An antibody Fv against a Bacteroidota HMA domain

The binder covered a broad face of its target, an HMA (heavy-metal-associated) domain-containing protein from Bacteroidota. That face comprised one helix and the loop leading into it, the end of a second helix, and a strand with its following loop.

Target sequence: MNTLKFKSNINCTGCLSKVTPVMNDEKAIQQWDVNLEHDDRTLTVETNDLSAEEVQKIVGKVGFKAQLIED

Starting Fv: VH: EVQLVESGAEVVKPGASVKMSCKASGYTFVKSSSHWIKQTPGQGLEWIGAIDFNNGRTSYTQKFKVKATLTSDKSSSTAYMQLSSLTSEDSAVYFCARFVFYNQTIREYWGQGTSVTVSS VL: DIVMTQSPASLTVSLGQRATISCRASKSLTEYLVNLLHWYQQRPGQPPKLLIYLGSYLQSGVPARFNGSGSGTDFTLNIHPVEEEDAATYYCQHFGDDPQTFGSGTKLEIK

Predicted starting complex, target first:
């Protein structure tokens, strides 16, 4: 189980309504969340199989961007 | 369970203002927004605007930008709408709706509606 | 503001048959791979209820006999088979960064 964290531009509840179905349709994502109260709008994704680039493509399908936060 | 309770019916004179409320019970801090919808008897739905509880951002249909003012109180989980300069065309039922993002799901909750009657 | 045109204004359908409700937007509601359109049901004396979001996604607890389809400016809500509890008014709604708007509604009656 890998936890990937991204700085995102998912910055409002309207944004979440667009992102939710594409994230939930992706079976390789076990858990995800966006912290709307953090300045980074941190997108957290738990997955066994997805790379950061694949997550970025998924949110890109609905017009959002995510930049991997490296440790 | 979240329930939305809207403030009670209003009978007001032309030119007055009215402020109605929409309170969520059972939860105070959620990723949510409140939307306001007007329904005239026997007519369709008109979206007035929305306020995001996370950042306070508002948006309005152009028709309502001067008529309506949306505010919120995050600590009490209450959204407010003030309607100004009332005319008979403002007589309607006003619904609040709350869209809540919880555990990767979208939940929607609606209040029972606030009836506003503008009469001379 | 985006104008949402629904048709028909009213519709009478026999129990068990198909109801087809159309919604047309004054500009494309397709952004990227997403259709920015919701469908609502409103029974008499009740607030509206979300049935379908983003054109085709079924809201939790909504029966599979409800189906949303379409893209661009033209969208369709199908109900098949129609049941007695489906007697209601149905609204499409555009949502997105623009101010949101509802269609004029379609009243569905069951005979």
């Amino acid at each position: 189980m890998n936890t990937l964290k991204f700085k995102s531009n998912i910055n409002c509840t309207g944004c979440l309504s667009k992102v939710t179905p594409v994230m939930n349709d992706e079976k390789a994502i076990q858990q995800w969340d966006v912290n709307l109260e953090h300045d980074d709008r941190t997108l957290t994704v738990e997955t066994n199989d997805l790379s950061a680039e694949e997550v970025q493509k998924i949110v890109g399908k609905v017009g959002f961007k995510a930049q991997l936060i490296e440790d | 369970e979240v329930q939305l309770v809207e403030s009670g019916a209003e009978v007001v004179k032309p030119g007055a203002s009215v402020k109605m409320s929409c309170k969520a019970s059972g939860y105070t801090f959620v990723k949510s927004s409140s939307h306001w919808i007007k329904q005239t008897p026997g007519q369709g739905l008109e979206w007035i605007g929305a306020i995001d509880f996370n950042n306070g951002r508002t948006s309005y249909t152009q028709k309502f930008k001067v008529k309506a003012t949306l505010t919120s109180d995050k600590s009490s989980s209450t959204a407010y709408m003030q309607l100004s300069s009332l005319t008979s065309e403002d007589s309607a039922v006003y619904f609040c709706a709350r869209f809540v993002f919880y555990n990767q799901t979208i939940r929607e909750y609606w209040g029972q509606g606030t009836s506003v009657t503008v009469s001379s | 503001d985006i104008v949402m045109t629904q048709s028909p204004a009213s519709l009478t359908v026999s129990l068990g048959q198909r109801a087809t409700i159309s919604c047309r937007a004054s500009k494309s509601l397709t952004e990227y791979l997403v259709n920015l359109l919701h469908w609502y049901q409103q029974r008499p004396g009740q607030p509206p209820k979300l049935l379908i979001y983003l054109g085709s996604y079924l809201q939790s607890g909504v029966p599979a006999r409800f189906n949303g389809s379409g893209s661009g400016t033209d969208f369709t809500l199908n109900i098949h088979p129609v049941e007695e509890e489906d007697a209601a008014t149905y609204y499409c709604q555009h949502f997105g960064d623009d101010p949101q708007t509802f269609g004029s509604g379609t009243k569905l009656e069951i005979k």

All structures were models, and computation, not measurement, decided whether an edit strengthened, weakened or maintained binding. Binder residues carry HC (heavy chain) or LC (light chain), and unprefixed residues are the target's. Numbering is sequential along each chain. Each candidate was built from and compared with the reference, the best design so far, initially the starting Fv.

When HC S32R was put into the binder, predicted affinity fell sharply. HC Ser32, in CDR-H1, had only grazed Thr13, and the arginine candidate gave no reliable bound model. A long, charged side chain may not have fitted there.

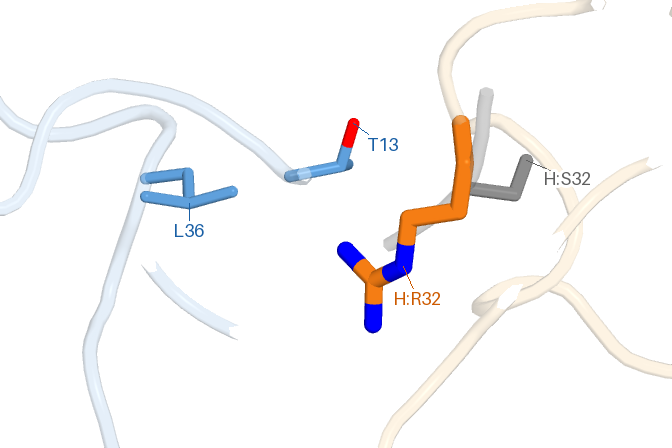
HC S32R overlaid on the reference pose near Thr13 and Leu36, with the old side chain gray, the new one orange and target residues blue. In every panel, a dashed line is a polar contact in that particular model; only those that persist from model to model count as bonds in the text.

With HC Q104M, engagement was predicted to be severely impaired. HC Gln104, in CDR-H3, had lain against Gln31 and Trp32, hydrogen-bonding to the Trp32 backbone and, through its own backbone, to Asn24. Methionine lacks the side-chain amide, but with no dependable pose the cause remained open.

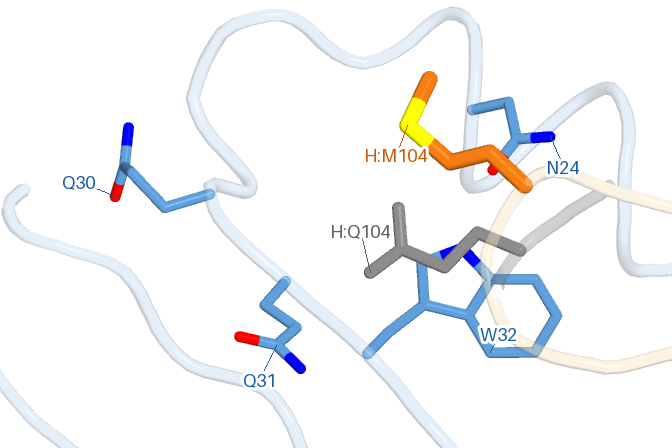
HC Q104M beside Asn24, Gln30, Gln31 and Trp32.

On a quick pass, LC G96A seemed to hurt predicted binding. LC Gly96, in CDR-L3, had no persistent target contact, and the alanine candidate could not be placed with confidence, so contacts offered no explanation.

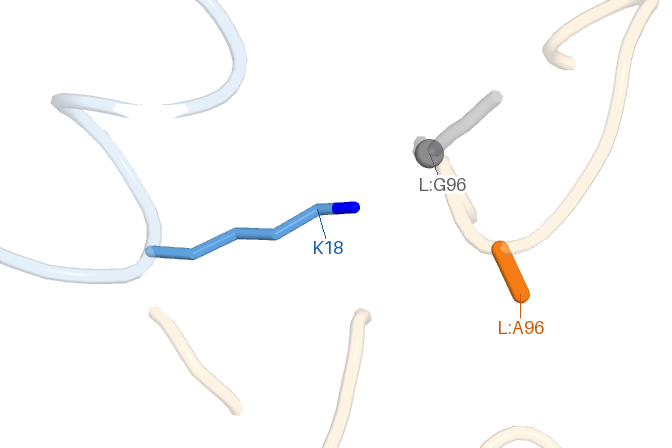
LC G96A near Lys18, overlaid on the reference pose.

The computed verdict on HC D52L with LC Y57P was greatly reduced binding. HC Asp52, in CDR-H2, had hydrogen-bonded to the side chain and backbone of Thr13. LC Tyr57, in CDR-L2, had rested on Pro21 and hydrogen-bonded to Asp25. Neither new side chain could make those bonds, but no trustworthy pose emerged and the blame could not be divided.

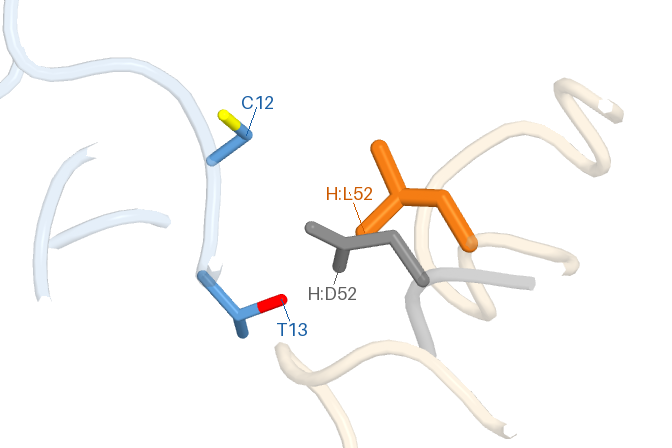
HC D52L near Cys12 and Thr13, overlaid on the reference pose.

The short version for HC D52W was likely worse binding. The aspartate that had bonded to Thr13 gave way to a double ring, perhaps too bulky beside Cys12, and the binding mode became uncertain.

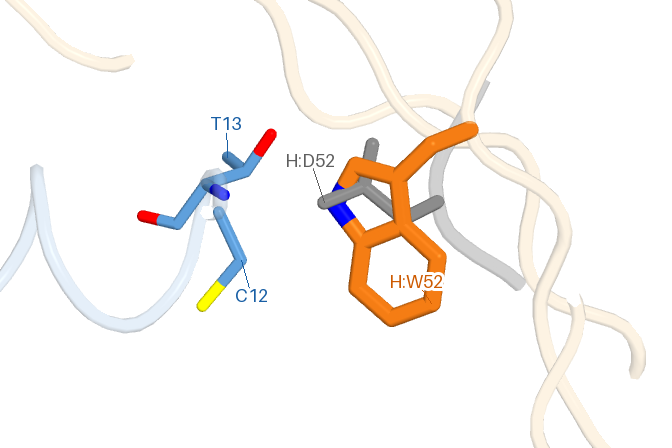
HC D52W beside Cys12 and Thr13.

When HC I106Q went in, predicted affinity roughly held. HC Ile106, in CDR-H3, had leaned on Ser17 and Thr20, while glutamine kept only Ser17. This partly polar stretch of helix apparently accepted a flexible amide too.

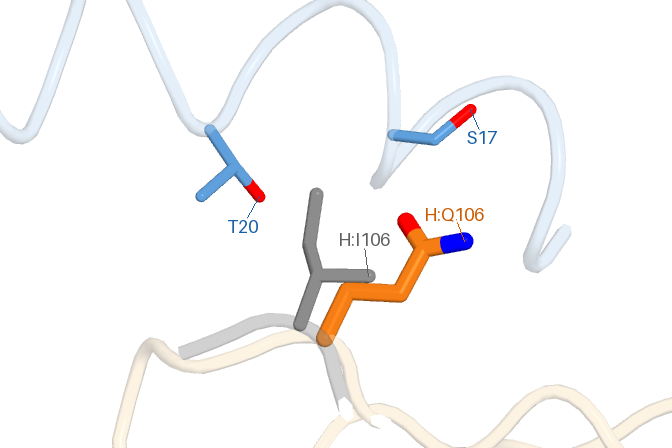
HC I106Q beside Ser17 and Thr20.

With LC Y32V, engagement was predicted to be largely preserved. LC Tyr32, in CDR-L1, had covered Val62 and Gly63, and valine settled against Lys61 instead. One nonpolar contact seemed to substitute for another, making the ring dispensable.

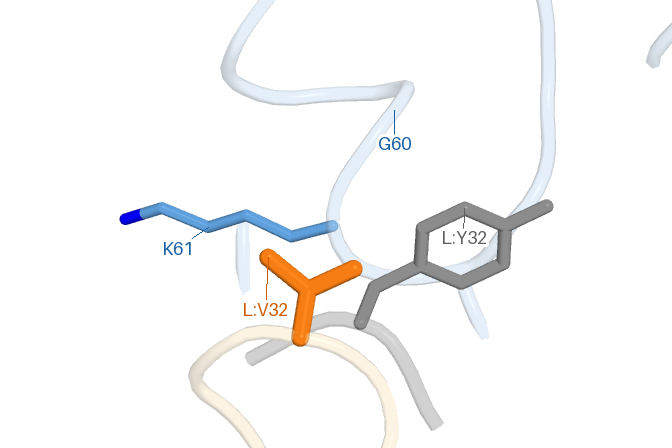
LC Y32V near Gly60 and Lys61, with the old binder overlaid on the new pose.

A quick pass on LC Y57G suggested heavy damage to predicted binding. Glycine removed both the ring on Pro21 and the hydroxyl that reached Asp25, and no convincing complex remained. Aromatic rings stack well on proline, so that loss plausibly mattered.

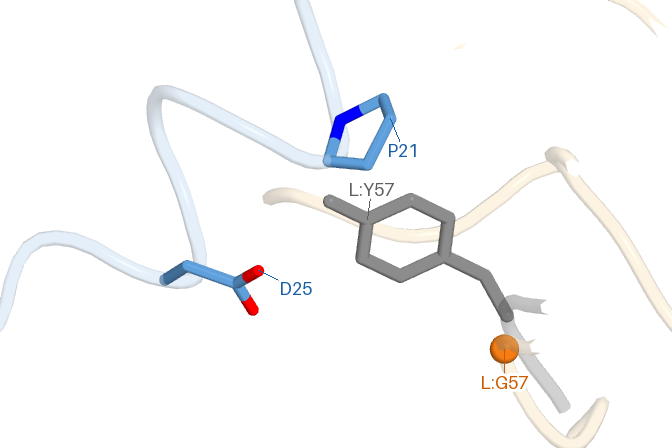
LC Y57G near Pro21 and Asp25, overlaid on the reference pose.

The verdict on HC D52Y with LC L36W was much weaker predicted binding. HC Asp52 had bonded to Thr13, and LC Leu36, in CDR-L1, had lain against Lys18. Both positions grew larger, and without a reliable pose this candidate alone could not show which was responsible.

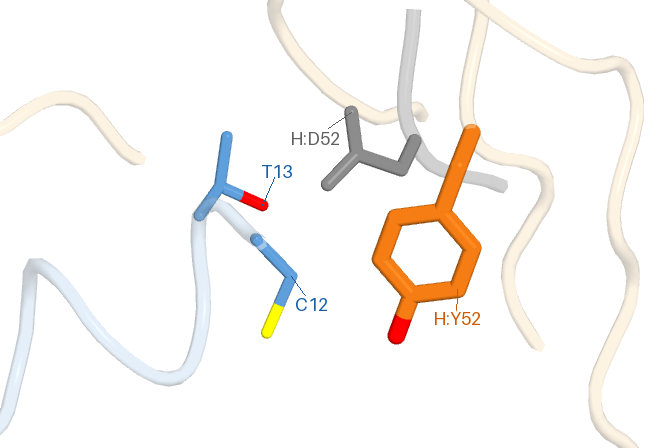
HC D52Y near Cys12 and Thr13, overlaid on the reference pose.

For LC V34T with LC L54R, the short version was likely far worse binding. LC Val34 in CDR-L1 had touched Val62, and LC Leu54 in CDR-L2 had touched Pro21. The pair put polar groups at two nonpolar contacts and left no credible pose, though either edit could have caused the loss.

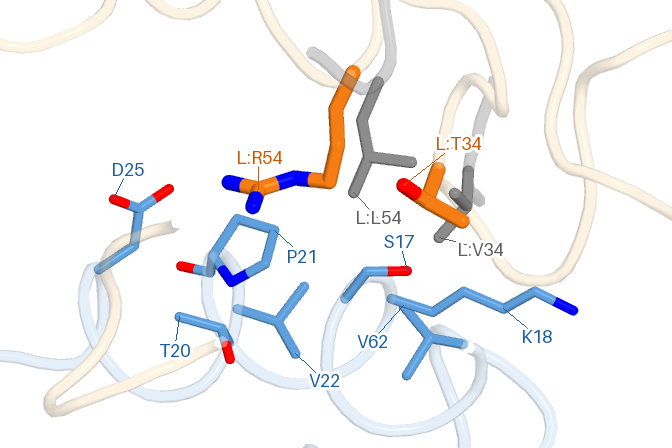
LC V34T and LC L54R overlaid on the reference pose, near Lys18, Pro21, Asp25 and Val62.

When the binder received LC Y57V, predicted affinity fell. Valine offered neither a flat ring for Pro21 nor a hydroxyl for Asp25, and its pose was unresolved. The drop was smaller than with glycine, perhaps because some nonpolar bulk remained.

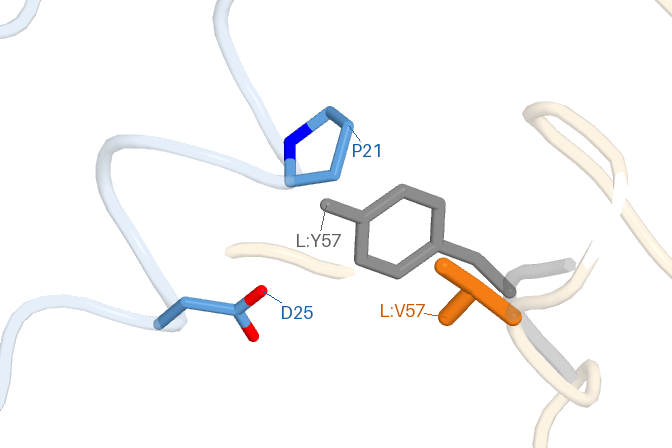
LC Y57V near Pro21 and Asp25, overlaid on the reference pose.

With HC D52Y alone, engagement was predicted to be enhanced, and this candidate became the reference. Tyrosine traded the Thr13 hydrogen bonds for packing against Cys12. Elsewhere, HC Asn54 gained a hydrogen bond to the Asn11 backbone and the LC Gly96 backbone gained one to Lys18, while HC Lys31 lost contact with Leu16. Given the tryptophan result, a single ring may have been the size that fitted. The comparison also implicated LC L36W in the earlier pair's loss.

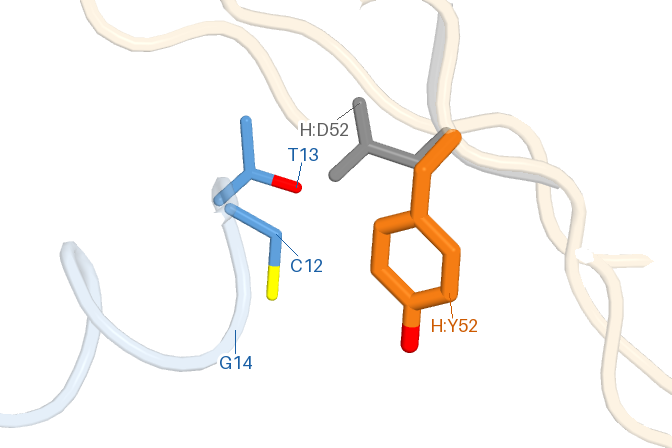
HC D52Y beside Cys12, Thr13 and Gly14.

On a quick pass, HC F99L seemed to help predicted binding, and it was carried forward alongside HC D52Y. HC Phe99, in CDR-H3, had brushed Thr13, and leucine brushed both Thr13 and Ser17. Such light contacts explained little, though the smaller side chain may have let the helix seat better.

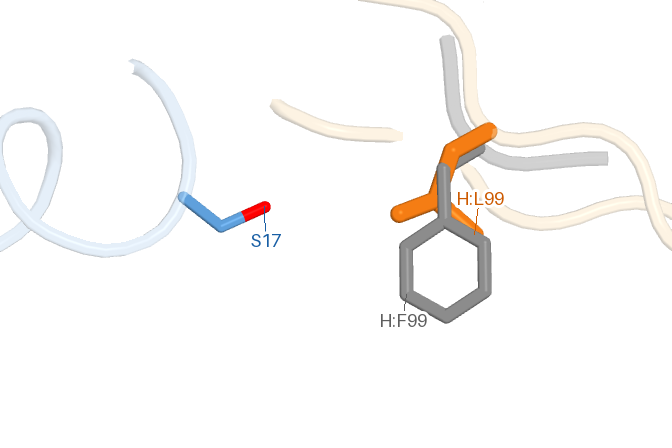
HC F99L beside Ser17.

The computed verdict on HC N54V with HC Q104M was improved binding, and both edits joined the reference. In CDR-H2, HC Val54 kept the asparagine's contact with Leu36 and added Glu37, although framework residue HC Lys74 lost its salt bridge to Glu37. HC Met104 retained the Gln31 and Trp32 packing and the backbone bond to Asn24, but lost the hydrogen bond to Trp32. Because HC Q104M had fared badly in the starting Fv, its effect apparently depended on the other edits. Neither member of the pair could be credited alone.

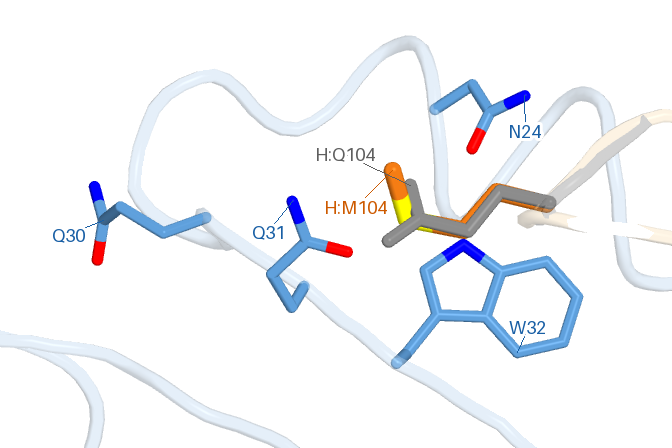
HC Q104M beside Asn24, Gln30, Gln31 and Trp32.

The short version for HC S33D with LC G96S was likely worse binding, so the reference stayed. In CDR-H1, HC Asp33 kept the serine's hydrogen bond to Thr13 and also packed against it. LC Ser96, like the glycine in this reference, made no lasting contact. HC Tyr52 lost its contact with Cys12, a possible cause that could not be traced to either edit.

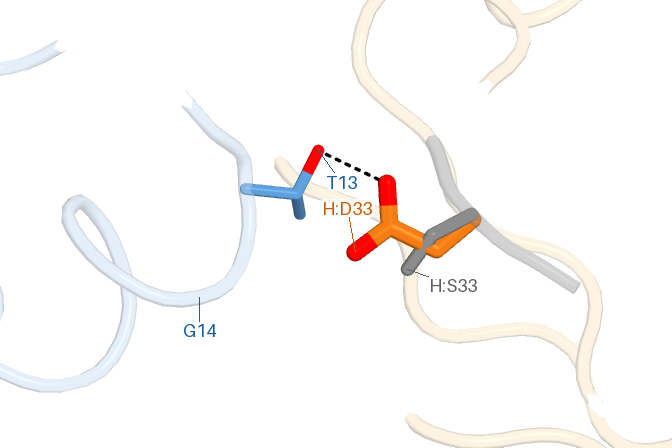
HC S33D beside Thr13 and Gly14.

When HC I106Y was introduced, predicted affinity fell steeply. HC Ile106 had by then been sitting against Leu16 and Ser17, and tyrosine yielded no dependable complex. Since glutamine had been tolerated earlier, the rigid ring's bulk seemed a likelier problem than its polarity.

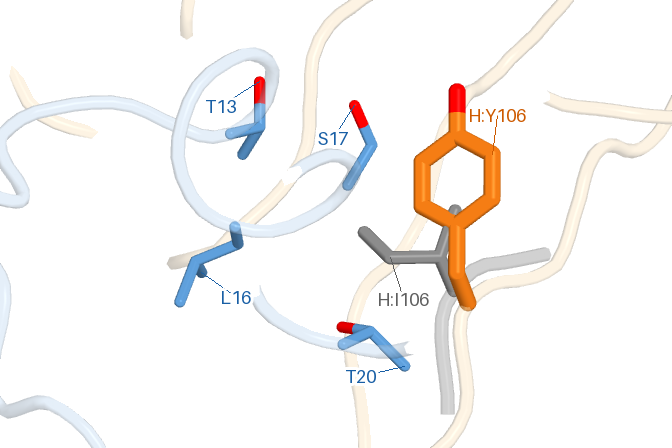
HC I106Y beside Thr13, Leu16, Ser17 and Thr20.

The best design overall carried HC D52Y, HC N54V, HC F99L and HC Q104M. Its predicted binding was far better than that of the starting Fv, and its interface was modelled with confidence.

Final Fv: VH: EVQLVESGAEVVKPGASVKMSCKASGYTFVKSSSHWIKQTPGQGLEWIGAIYFVNGRTSYTQKFKVKATLTSDKSSSTAYMQLSSLTSEDSAVYFCARLVFYNMTIREYWGQGTSVTVSS VL: DIVMTQSPASLTVSLGQRATISCRASKSLTEYLVNLLHWYQQRPGQPPKLLIYLGSYLQSGVPARFNGSGSGTDFTLNIHPVEEEDAATYYCQHFGDDPQTFGSGTKLEIK

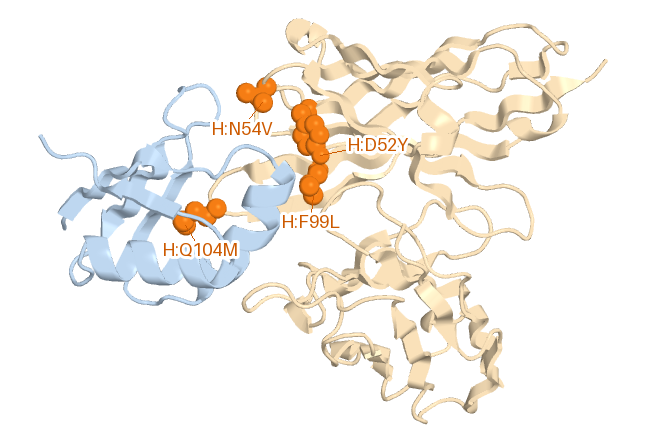
The final complex, with the target pale blue, the binder pale orange and side chains that differ from the start as orange spheres.

The predictions favored closely sized, mostly nonpolar side chains around the first helix: HC Tyr52 on Cys12, HC Leu99 on Thr13, HC Phe101 on Leu16 and Trp32, and HC Ile106 on Leu16 and Ser17, where glutamine had also served. LC Leu36 and LC Phe95 met Lys18, while LC Leu54 and LC Tyr57 covered Pro21. The LC Tyr57 bond to Asp25 was absent from the final model, suggesting that its ring was the feature to keep.

Along the strand and its loop, the models favored HC Val54 on Leu36 and Glu37 together with HC Met104 on Gln31 and Trp32. Polar links, mostly untested, came from HC Lys31 to Asp33 and Val34, HC Ser33 to Thr13, and the backbones of HC Met104 and LC Leu33 to Asn24 and Lys61. LC Val34 covered Val62, and LC position 32 accepted tyrosine or valine.

The predictions disfavored arginine at HC position 32, tryptophan at HC 52 or LC 36, tyrosine at HC 106, alanine at LC 96 and smaller residues at LC 57. They also argued against making LC Val34 and LC Leu54 polar together, pairing HC S33D with LC G96S, and using HC Q104M without its accompanying edits.